Side-chain replacements in a minibinder for RNA polymerase subunit 8B

The target is subunit 8B of DNA-directed RNA polymerases II, IV and V from Arabidopsis thaliana.

Target sequence: MASNIIMFEDIFVVDKLDPDGKKFDKVTRVEARSHNLEMFMHLDVNTEVYPLAVGDKFTLAMAPTLNLDGTPDTGYFTPGAKKTLADKYEYIMHGKLYKISERDGKTPKAELYVSFGGLLMLLQGDPAHISHFELDQRLFLLMRKL

Starting binder sequence: GIEELVKKYQEKVDKLFKDNKGNLAYSAFERIFSEAVGEPEESSFKFTEEALKDLLEDALESYLNSKSPDILRNIVYVKRR

Here is the predicted structure of the unmutated complex.
């Protein structure tokens, strides 16, 4: 049985860097929106090692494991040992989904909050596209520039 | 409250990183602290006290348990040439 381990995938365009105007060493908050699913995102990125600029496009994916056969992650990633999902991307973070909420209004929006060892993500959009995520879930975020 | 929680964890983080404040993890903590005590209208990440404590403890545990100098060194880059 083929395993589909990717829980979310879209192409994002960087709209703003550090939209609050505050600067922190090595960390940049990226504000981006996705083209296909119309998601809104704030994401903290280590831009010392993965530079991003306004207008850049990148693929963003999320998965509960890097193992292509879908087996659970061992909690430790060893680059180069075998082929994994990481081989298809340039920048990977591992974190925990610590909050899920829904914002009321004419068009309801779901909000996912993830922490990657203190680097934060807010992902907001149509609940149908993110309804399968669970509170306290461990997951990988994977990025590749286009 | 949030302010008391931030003061508690700020002290822990400053002690833990006293000779390593150039570490990415330290910058991540500092950004969280700044956002938590800042104006709510300026923050995308409106923290409840419970959520803030949970994410800070998880980040500290990950750093301490890695036996690594940098929690985010487990982030893997694969660049194509």
């Amino acid at each position: 049985m083929a395993s589909n381990i990717i829980m979310f995938e879209d192409i994002f365009v960087v709209d703003k860097l550090d939209p609050d105007g505050k600067k922190f060493d090595k960390v940049t908050r990226v504000e981006a929106r996705s083209h296909n699913l119309e998601m809104f995102m704030h994401l903290d990125v280590n831009t010392e090692v993965y530079p991003l600029a306004v207008g850049d496009k990148f693929t963003l994916a999320m998965a509960p494991t890097l193992n292509l056969d879908g087996t659970p992650d061992t909690g430790y990633f060893t680059p180069g040992a075998k082929k994994t999902l990481a081989d298809k991307y340039e920048y990977i973070m591992h974190g925990k989904l610590y909050k899920i909420s829904e914002r009321d209004g004419k068009t309801p929006k779901a909000e996912l909050y993830v922490s990657f060892g203190g680097l934060l993500m807010l992902l907001q959009g149509d609940p149908a596209h993110i309804s399968h995520f669970e509170l306290d879930q461990r997951l990988f975020l994977l990025m590749r520039k286009l | 409250g949030i302010e008391e929680l931030v003061k508690k964890y700020q002290e822990k983080v400053d002690k833990l990183f006293k000779d390593n404040k150039g570490n990415l993890a330290y910058s991540a903590f500092e950004r969280i602290f700044s956002e938590a005590v800042g104006e709510p209208e300026e923050s995308s990440f409106k923290f409840t006290e419970e959520a803030l404590k949970d994410l800070l403890e998880d980040a500290l545990e990950s750093y301490l348990n890695s036996k690594s100098p940098d929690i985010l060194r487990n982030i893997v880059y694969v660049k194509r040439r």

All structures and outcomes here are predicted rather than measured, and real binding may differ.

Round 1. With Arg31Glu, Ser34Trp and Val78Ser in the binder, predicted affinity decreases sharply, and the starting design remains the current lead. In helix 2, Arg31 originally pairs with target Asp18 and Asp20 while Ser34 hydrogen-bonds to target Lys22; on the binder's strand, Val78 shares a backbone bond with target Glu90. Glutamate would plausibly repel those aspartates, but the variant cannot be placed reliably, so the cause is uncertain.

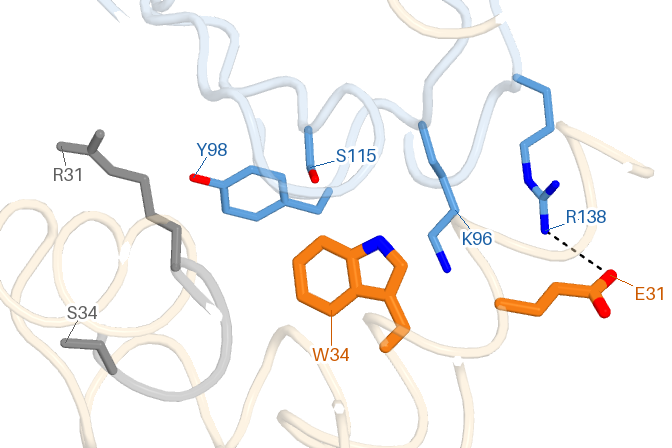
Arg31Glu and Ser34Trp, with the old binder overlaid on the new pose, old side chains gray, new ones orange, and target Lys96, Tyr98, Ser115 and Arg138 blue. Each close-up shows one of several predicted models, with close polar atoms joined by dashes; the text counts only contacts that most of the models share.

Round 2. Glu42Lys and Leu55Val improve the modelled interface, and both are carried forward. Loop position 42 makes no lasting contact either way. In helix 3, Val55 keeps leucine's contact with target Tyr98 and adds target Leu120, which binder Phe47 releases. Binder Asp58 gains hydrogen bonds to target Ser115 and Gly117, suggesting that the smaller side chain lets the helix settle closer.

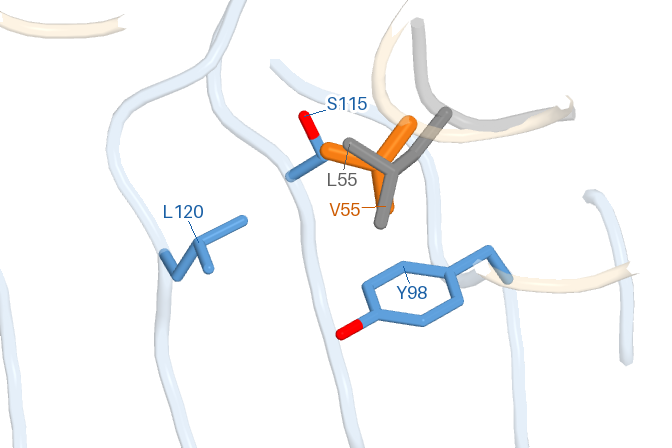
Leu55Val beside target Tyr98, Ser115 and Leu120.

Round 3. Ser27Arg with Glu61Tyr scores below the current lead. Arg27, in helix 2, trades serine's hydrogen bond to the backbone of target Asp25 for a salt bridge with its side chain. In helix 3, Tyr61 gives up a salt bridge to target Arg138, and Asp58 loses its new hydrogen bonds. The added charge pair apparently cannot cover these losses.

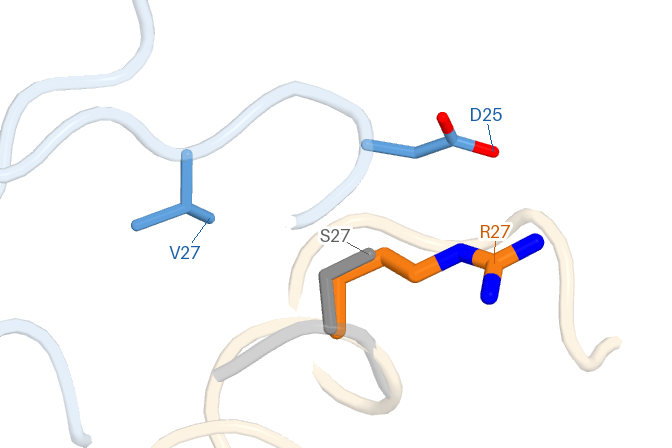
Ser27Arg beside target Asp25 and Val27.

Round 4. Asn23Ser and Ser34Glu leave predicted affinity about the same and are not kept. Loop position 23 only grazes target Lys26, before and after. Glu34 stays against target Phe24 and turns a hydrogen bond with target Lys22 into a salt bridge, perhaps an even trade because water competes for both charges.

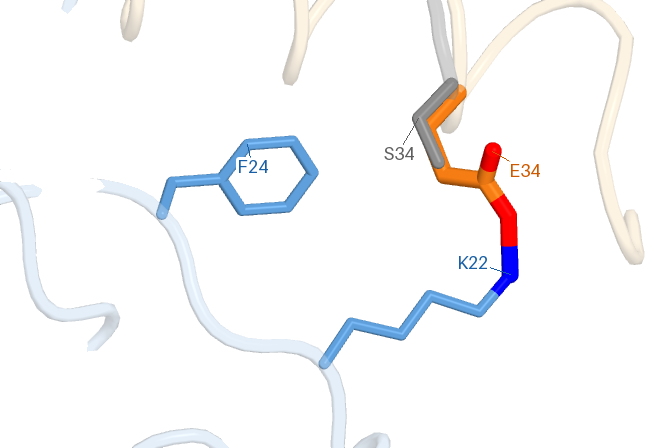
Ser34Glu with target Lys22 and Phe24.

Round 5. Ala51Trp plus Tyr77Glu is probably disfavored by the calculation. Trp51, in helix 3, extends alanine's contact with target Tyr98 to target Lys99. On the strand, however, Glu77 loses tyrosine's contacts with target Pro79 and Ile92, including the backbone bond to the latter. Backbone bonds to target His94 and Glu90 also disappear, so a loosened strand may be the cost.

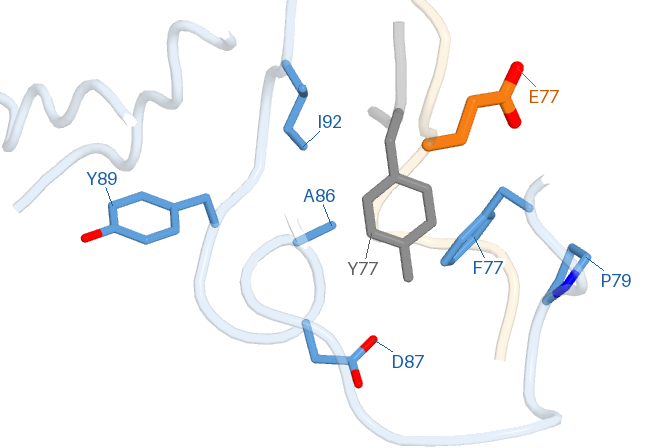
Tyr77Glu near target Phe77, Pro79 and Ile92.

Round 6. After Gly22Glu and Arg31Leu, the modelled interface deteriorates. Loop position 22 keeps its backbone hydrogen bond to target Lys26. Leu31 still touches target Phe24 and now meets target Asp44, but cannot form arginine's salt bridges with target Asp18 and Asp20. Together with round 1, this suggests that the acidic patch prefers a positive partner.

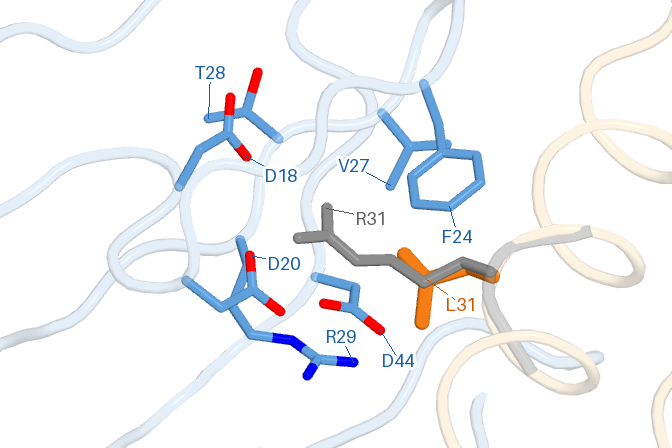
Arg31Leu among target Asp18, Asp20, Phe24, Arg29 and Asp44.

Round 7. Asn23Ser, Ala51Glu and Asn74Ser together score level with the current lead, which stands. Ser23 remains peripheral, while Glu51 adds a salt bridge to target Lys99. In the loop before the strand, Ser74 preserves hydrogen bonds to the backbone of target His94 and Phe116 but loses touch with target Gly117. Small gains and losses may cancel.

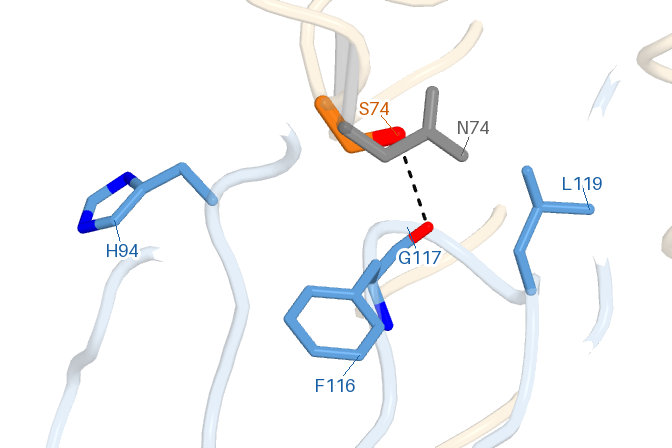
Asn74Ser beside target His94, Phe116, Gly117 and Leu119.

Round 8. Ile71Pro and Arg80Lys, both in loops, are computed to be roughly neutral and are not retained. Neither residue at 71 engages the target consistently. Lys80 drops arginine's hydrogen bond to the backbone of target Asp87, so that contact appears dispensable.

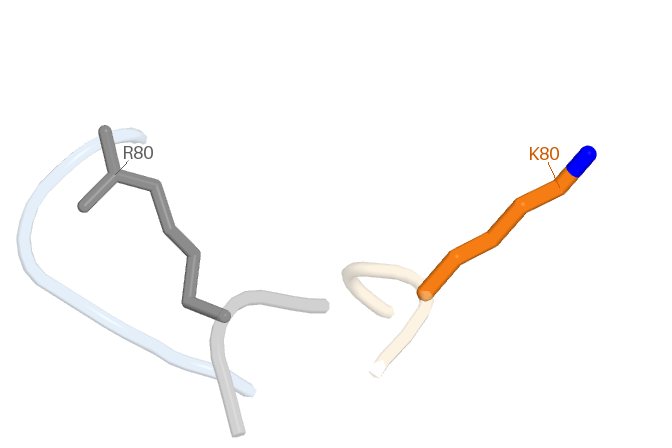
Arg80Lys, with the old binder overlaid on the new pose and no target residue near enough to draw.

Round 9. With Ile71Tyr and Leu72Trp, predicted affinity hardly moves, and the current lead is unchanged. Tyr71 now lies against target Gly75, Tyr76 and Phe77, while Trp72 loses leucine's contact with that same phenylalanine. Binder Asp58 also loses its bonds to target Ser115 and Gly117, which may offset the new aromatic packing.

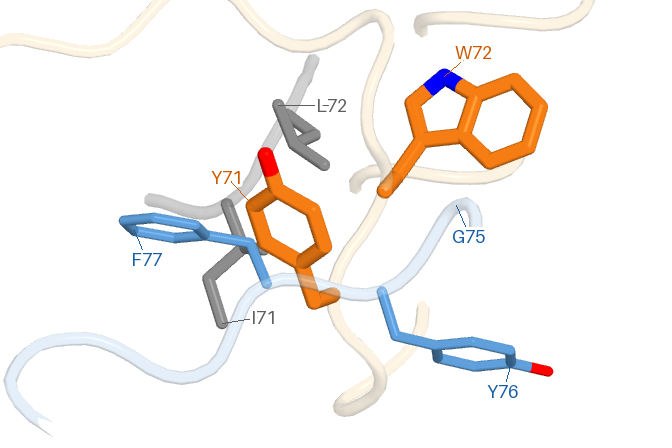
Ile71Tyr and Leu72Trp near target Gly75, Tyr76 and Phe77, with the old binder overlaid on the new pose.

Round 10. Glu35Asp, Asn74Asp and Tyr77Lys are strongly disfavored by the calculation. The binder shifts: helix 2 position 35 leaves its salt bridge with target Arg29 and lands by target Tyr98 and Tyr113. Asp74 and Lys77 retain backbone bonds to target His94 and Ile92, and the lysine pairs with target Asp87. Acid at 74, which loses the hydrogen bond to target Phe116, or the shorter acid at 35 may contribute, but neither is tested alone.

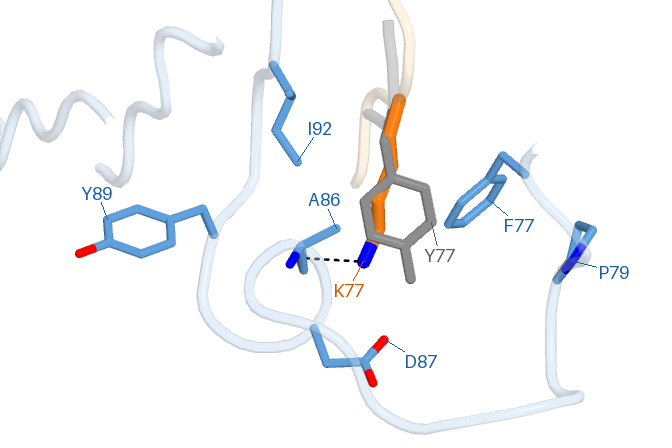
Tyr77Lys near target Ala86, Asp87 and Ile92.

Round 11. Ala28Ile, Asn74Ser and Val76Ile increase predicted affinity and enter the current lead. Ile28, in helix 2, reaches target Leu119 as well as Gly118. Where Val76 only brushed the target, Ile76 nestles against target Phe77, His94 and Phe140 and bonds to the backbone of target Ile92. Ser74 keeps just its backbone bond to target His94. Fuller hydrophobic packing is a likely explanation.

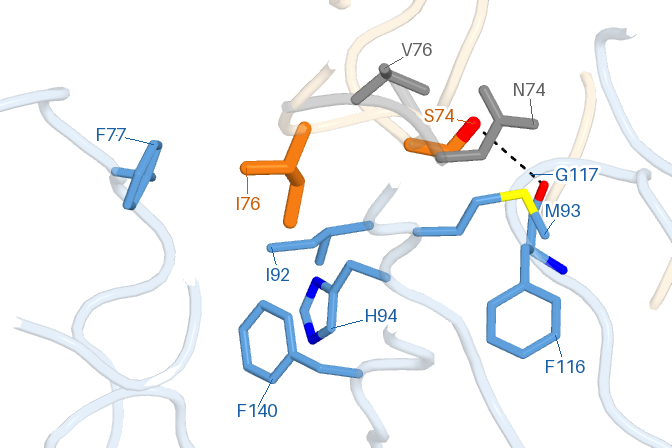
Asn74Ser and Val76Ile with target Phe77, Ile92, His94, Phe116 and Phe140.

Round 12. Ser34Tyr, Glu35Trp and Tyr77Lys score about even with the current lead and are set aside. The aromatic rings lean on target Lys22 and Phe24, giving up polar bonds to target Lys22 and Arg29, so packing may substitute for those bonds. Lys77 keeps the backbone pairing with target Ile92 and adds hydrogen bonds to the backbone of target Ala86 and Tyr89. Lysine alone therefore seems unlikely to explain round 10.

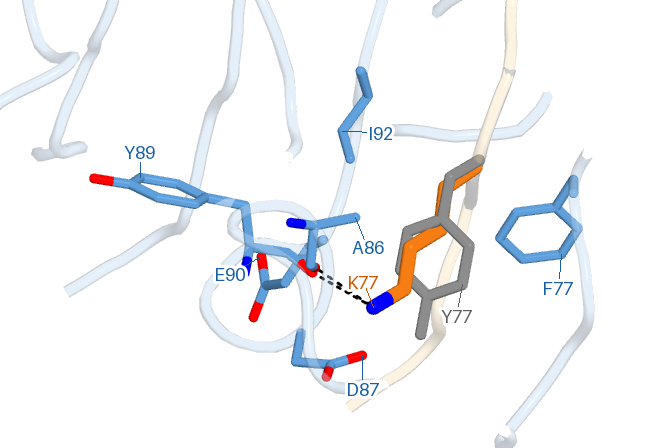
Tyr77Lys beside target Ala86, Tyr89, Glu90 and Ile92.

Round 13. Ala51Asn, Ser74Trp and Val78Arg make little computed difference and are not adopted. Asn51 still meets target Tyr98, and Trp74 adds packing with target Phe77, His94 and Phe140. Arg78 exchanges nonpolar contact with target Val49 and Tyr91 for hydrogen bonds to target Asp87 and Glu90. Binder Ile75 loses target Met93 and Leu119, so contact seems redistributed rather than increased.

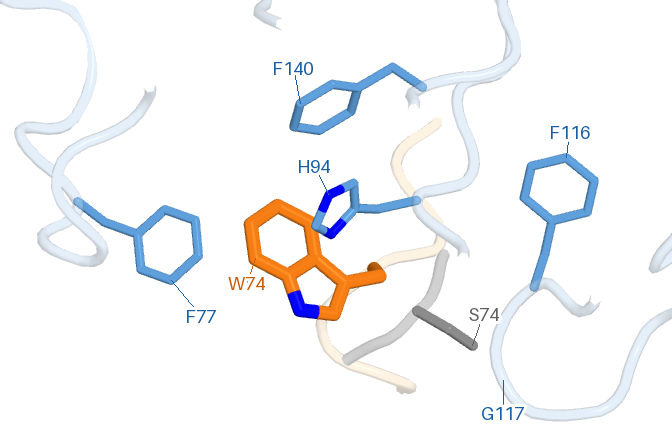
Ser74Trp among target Phe77, His94, Phe116 and Phe140.

Round 14. Ala51Glu with Ile76Val scores slightly above the current lead and replaces it. Glu51 keeps target Tyr98 and forms a salt bridge with target Lys99. The restored Val76 loses target Phe77 but holds target Ile92, His94 and Phe140. The charge pair may help modestly, although it brought no net gain in round 7. That variant differs from this one only at binder positions 23 and 28, hinting that Ile28 matters.

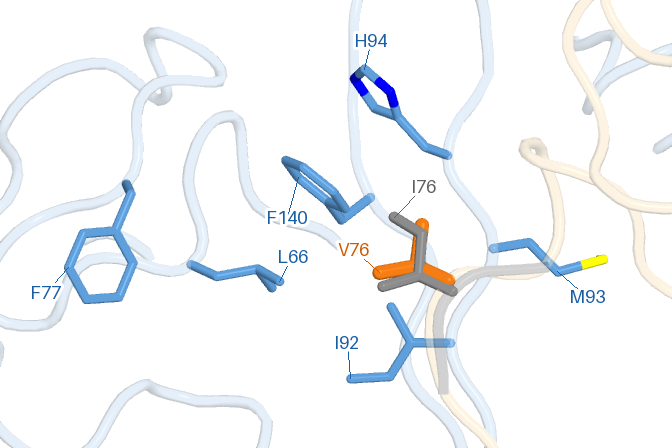
Ile76Val with target Phe77, Ile92, His94 and Phe140.

Round 15. Ser27Phe and Tyr77Leu are computed to be unfavorable. Phe27 rests against target Asp25 and Lys26 but lacks the hydroxyl that bonded to the aspartate's backbone. Leu77 moves from target Glu90 and Ile92 to target Val49 and Tyr91, losing its backbone pairing. Either missing hydrogen bond could contribute.

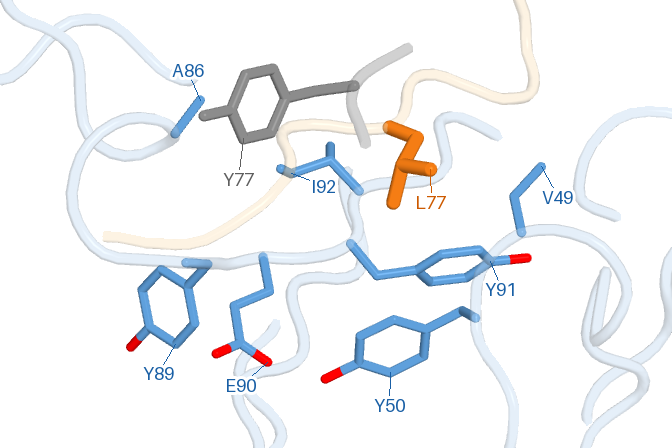
Tyr77Leu near target Val49, Glu90, Tyr91 and Ile92.

Round 16. Under Ile28Gln, Glu51Asp and Tyr77Met, predicted affinity decreases. The direct contacts explain little: Gln28 still meets target Gly118 and Leu119, Asp51 still pairs with target Lys99, and Met77 retains the backbone bond to target Ile92. Placing a polar amide against a nonpolar patch is one possible cost.

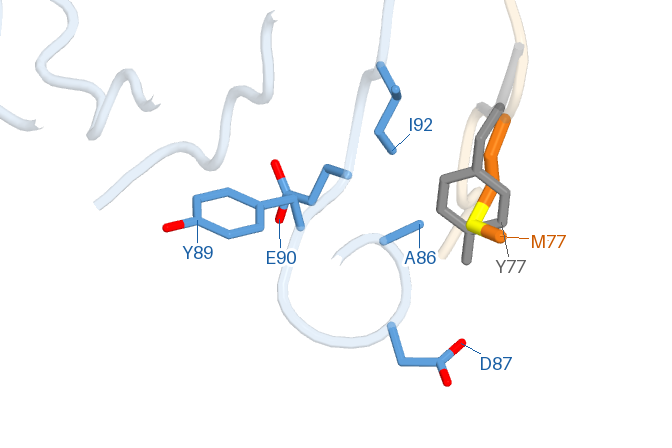
Tyr77Met beside target Ala86, Glu90 and Ile92.

Round 17. Glu30Ala, Ser74Asn and Tyr77Lys are about neutral in the calculation, so the current lead stays. Ala30, in helix 2, still touches target Phe24, suggesting that the charge is unnecessary. Asn74 regains target Gly117. Lys77 again holds target Ile92 and bonds to the backbone of target Ala86 and Tyr89, possibly compensating for the missing ring.

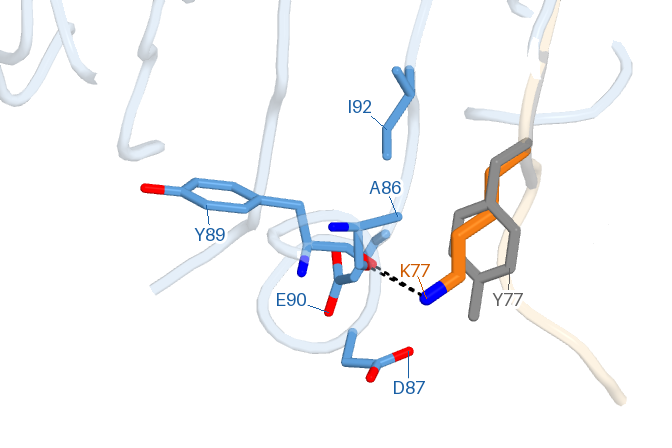
Tyr77Lys with target Ala86, Asp87, Tyr89, Glu90 and Ile92.

The best design overall comes from round 14 and scores far above the start. It carries Ala28Ile, Glu42Lys, Ala51Glu, Leu55Val and Asn74Ser, and its interface is predicted with confidence.

Final binder sequence: GIEELVKKYQEKVDKLFKDNKGNLAYSIFERIFSEAVGEPEKSSFKFTEEELKDVLEDALESYLNSKSPDILRSIVYVKRR

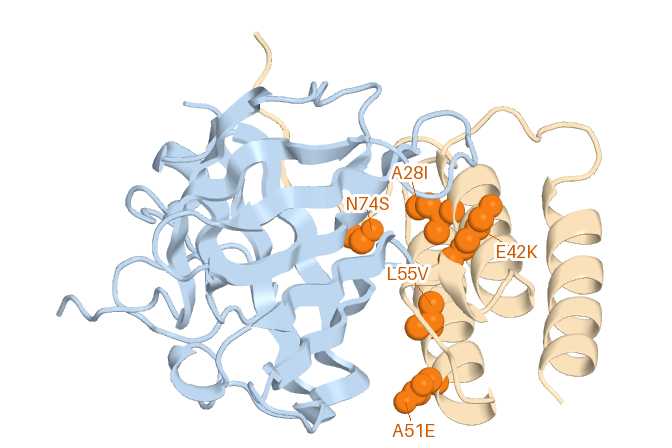
The final complex, with the target pale blue, the binder pale orange and side chains that differ from the start as orange spheres.

The predictions favor nonpolar side chains over target Tyr98 and the target stretch from Gly118 to Leu122, supplied by binder Ile28, Ile32, Phe45, Phe47 and Val55. Around these, they favor matched polar partners: binder Ser27 for the backbone of target Asp25, Arg31 for target Asp20, Asp58 for target Ser115 and Gly117, and perhaps Glu51 for target Lys99. Binder residues 74 to 79 supply backbone pairing with target His94, Ile92 and Glu90, with valine or isoleucine suiting 76 and tyrosine or lysine suiting 77. Binder positions 23, 30, 34, 71 and 80 appear tolerant.

Because replacements always come in groups, the warnings are inferences. The predictions argue against removing the binder's positive charge at 31, putting bulk at 27 or polarity at 28, combining aspartates at 35 and 74, and loosening the strand's backbone pairing.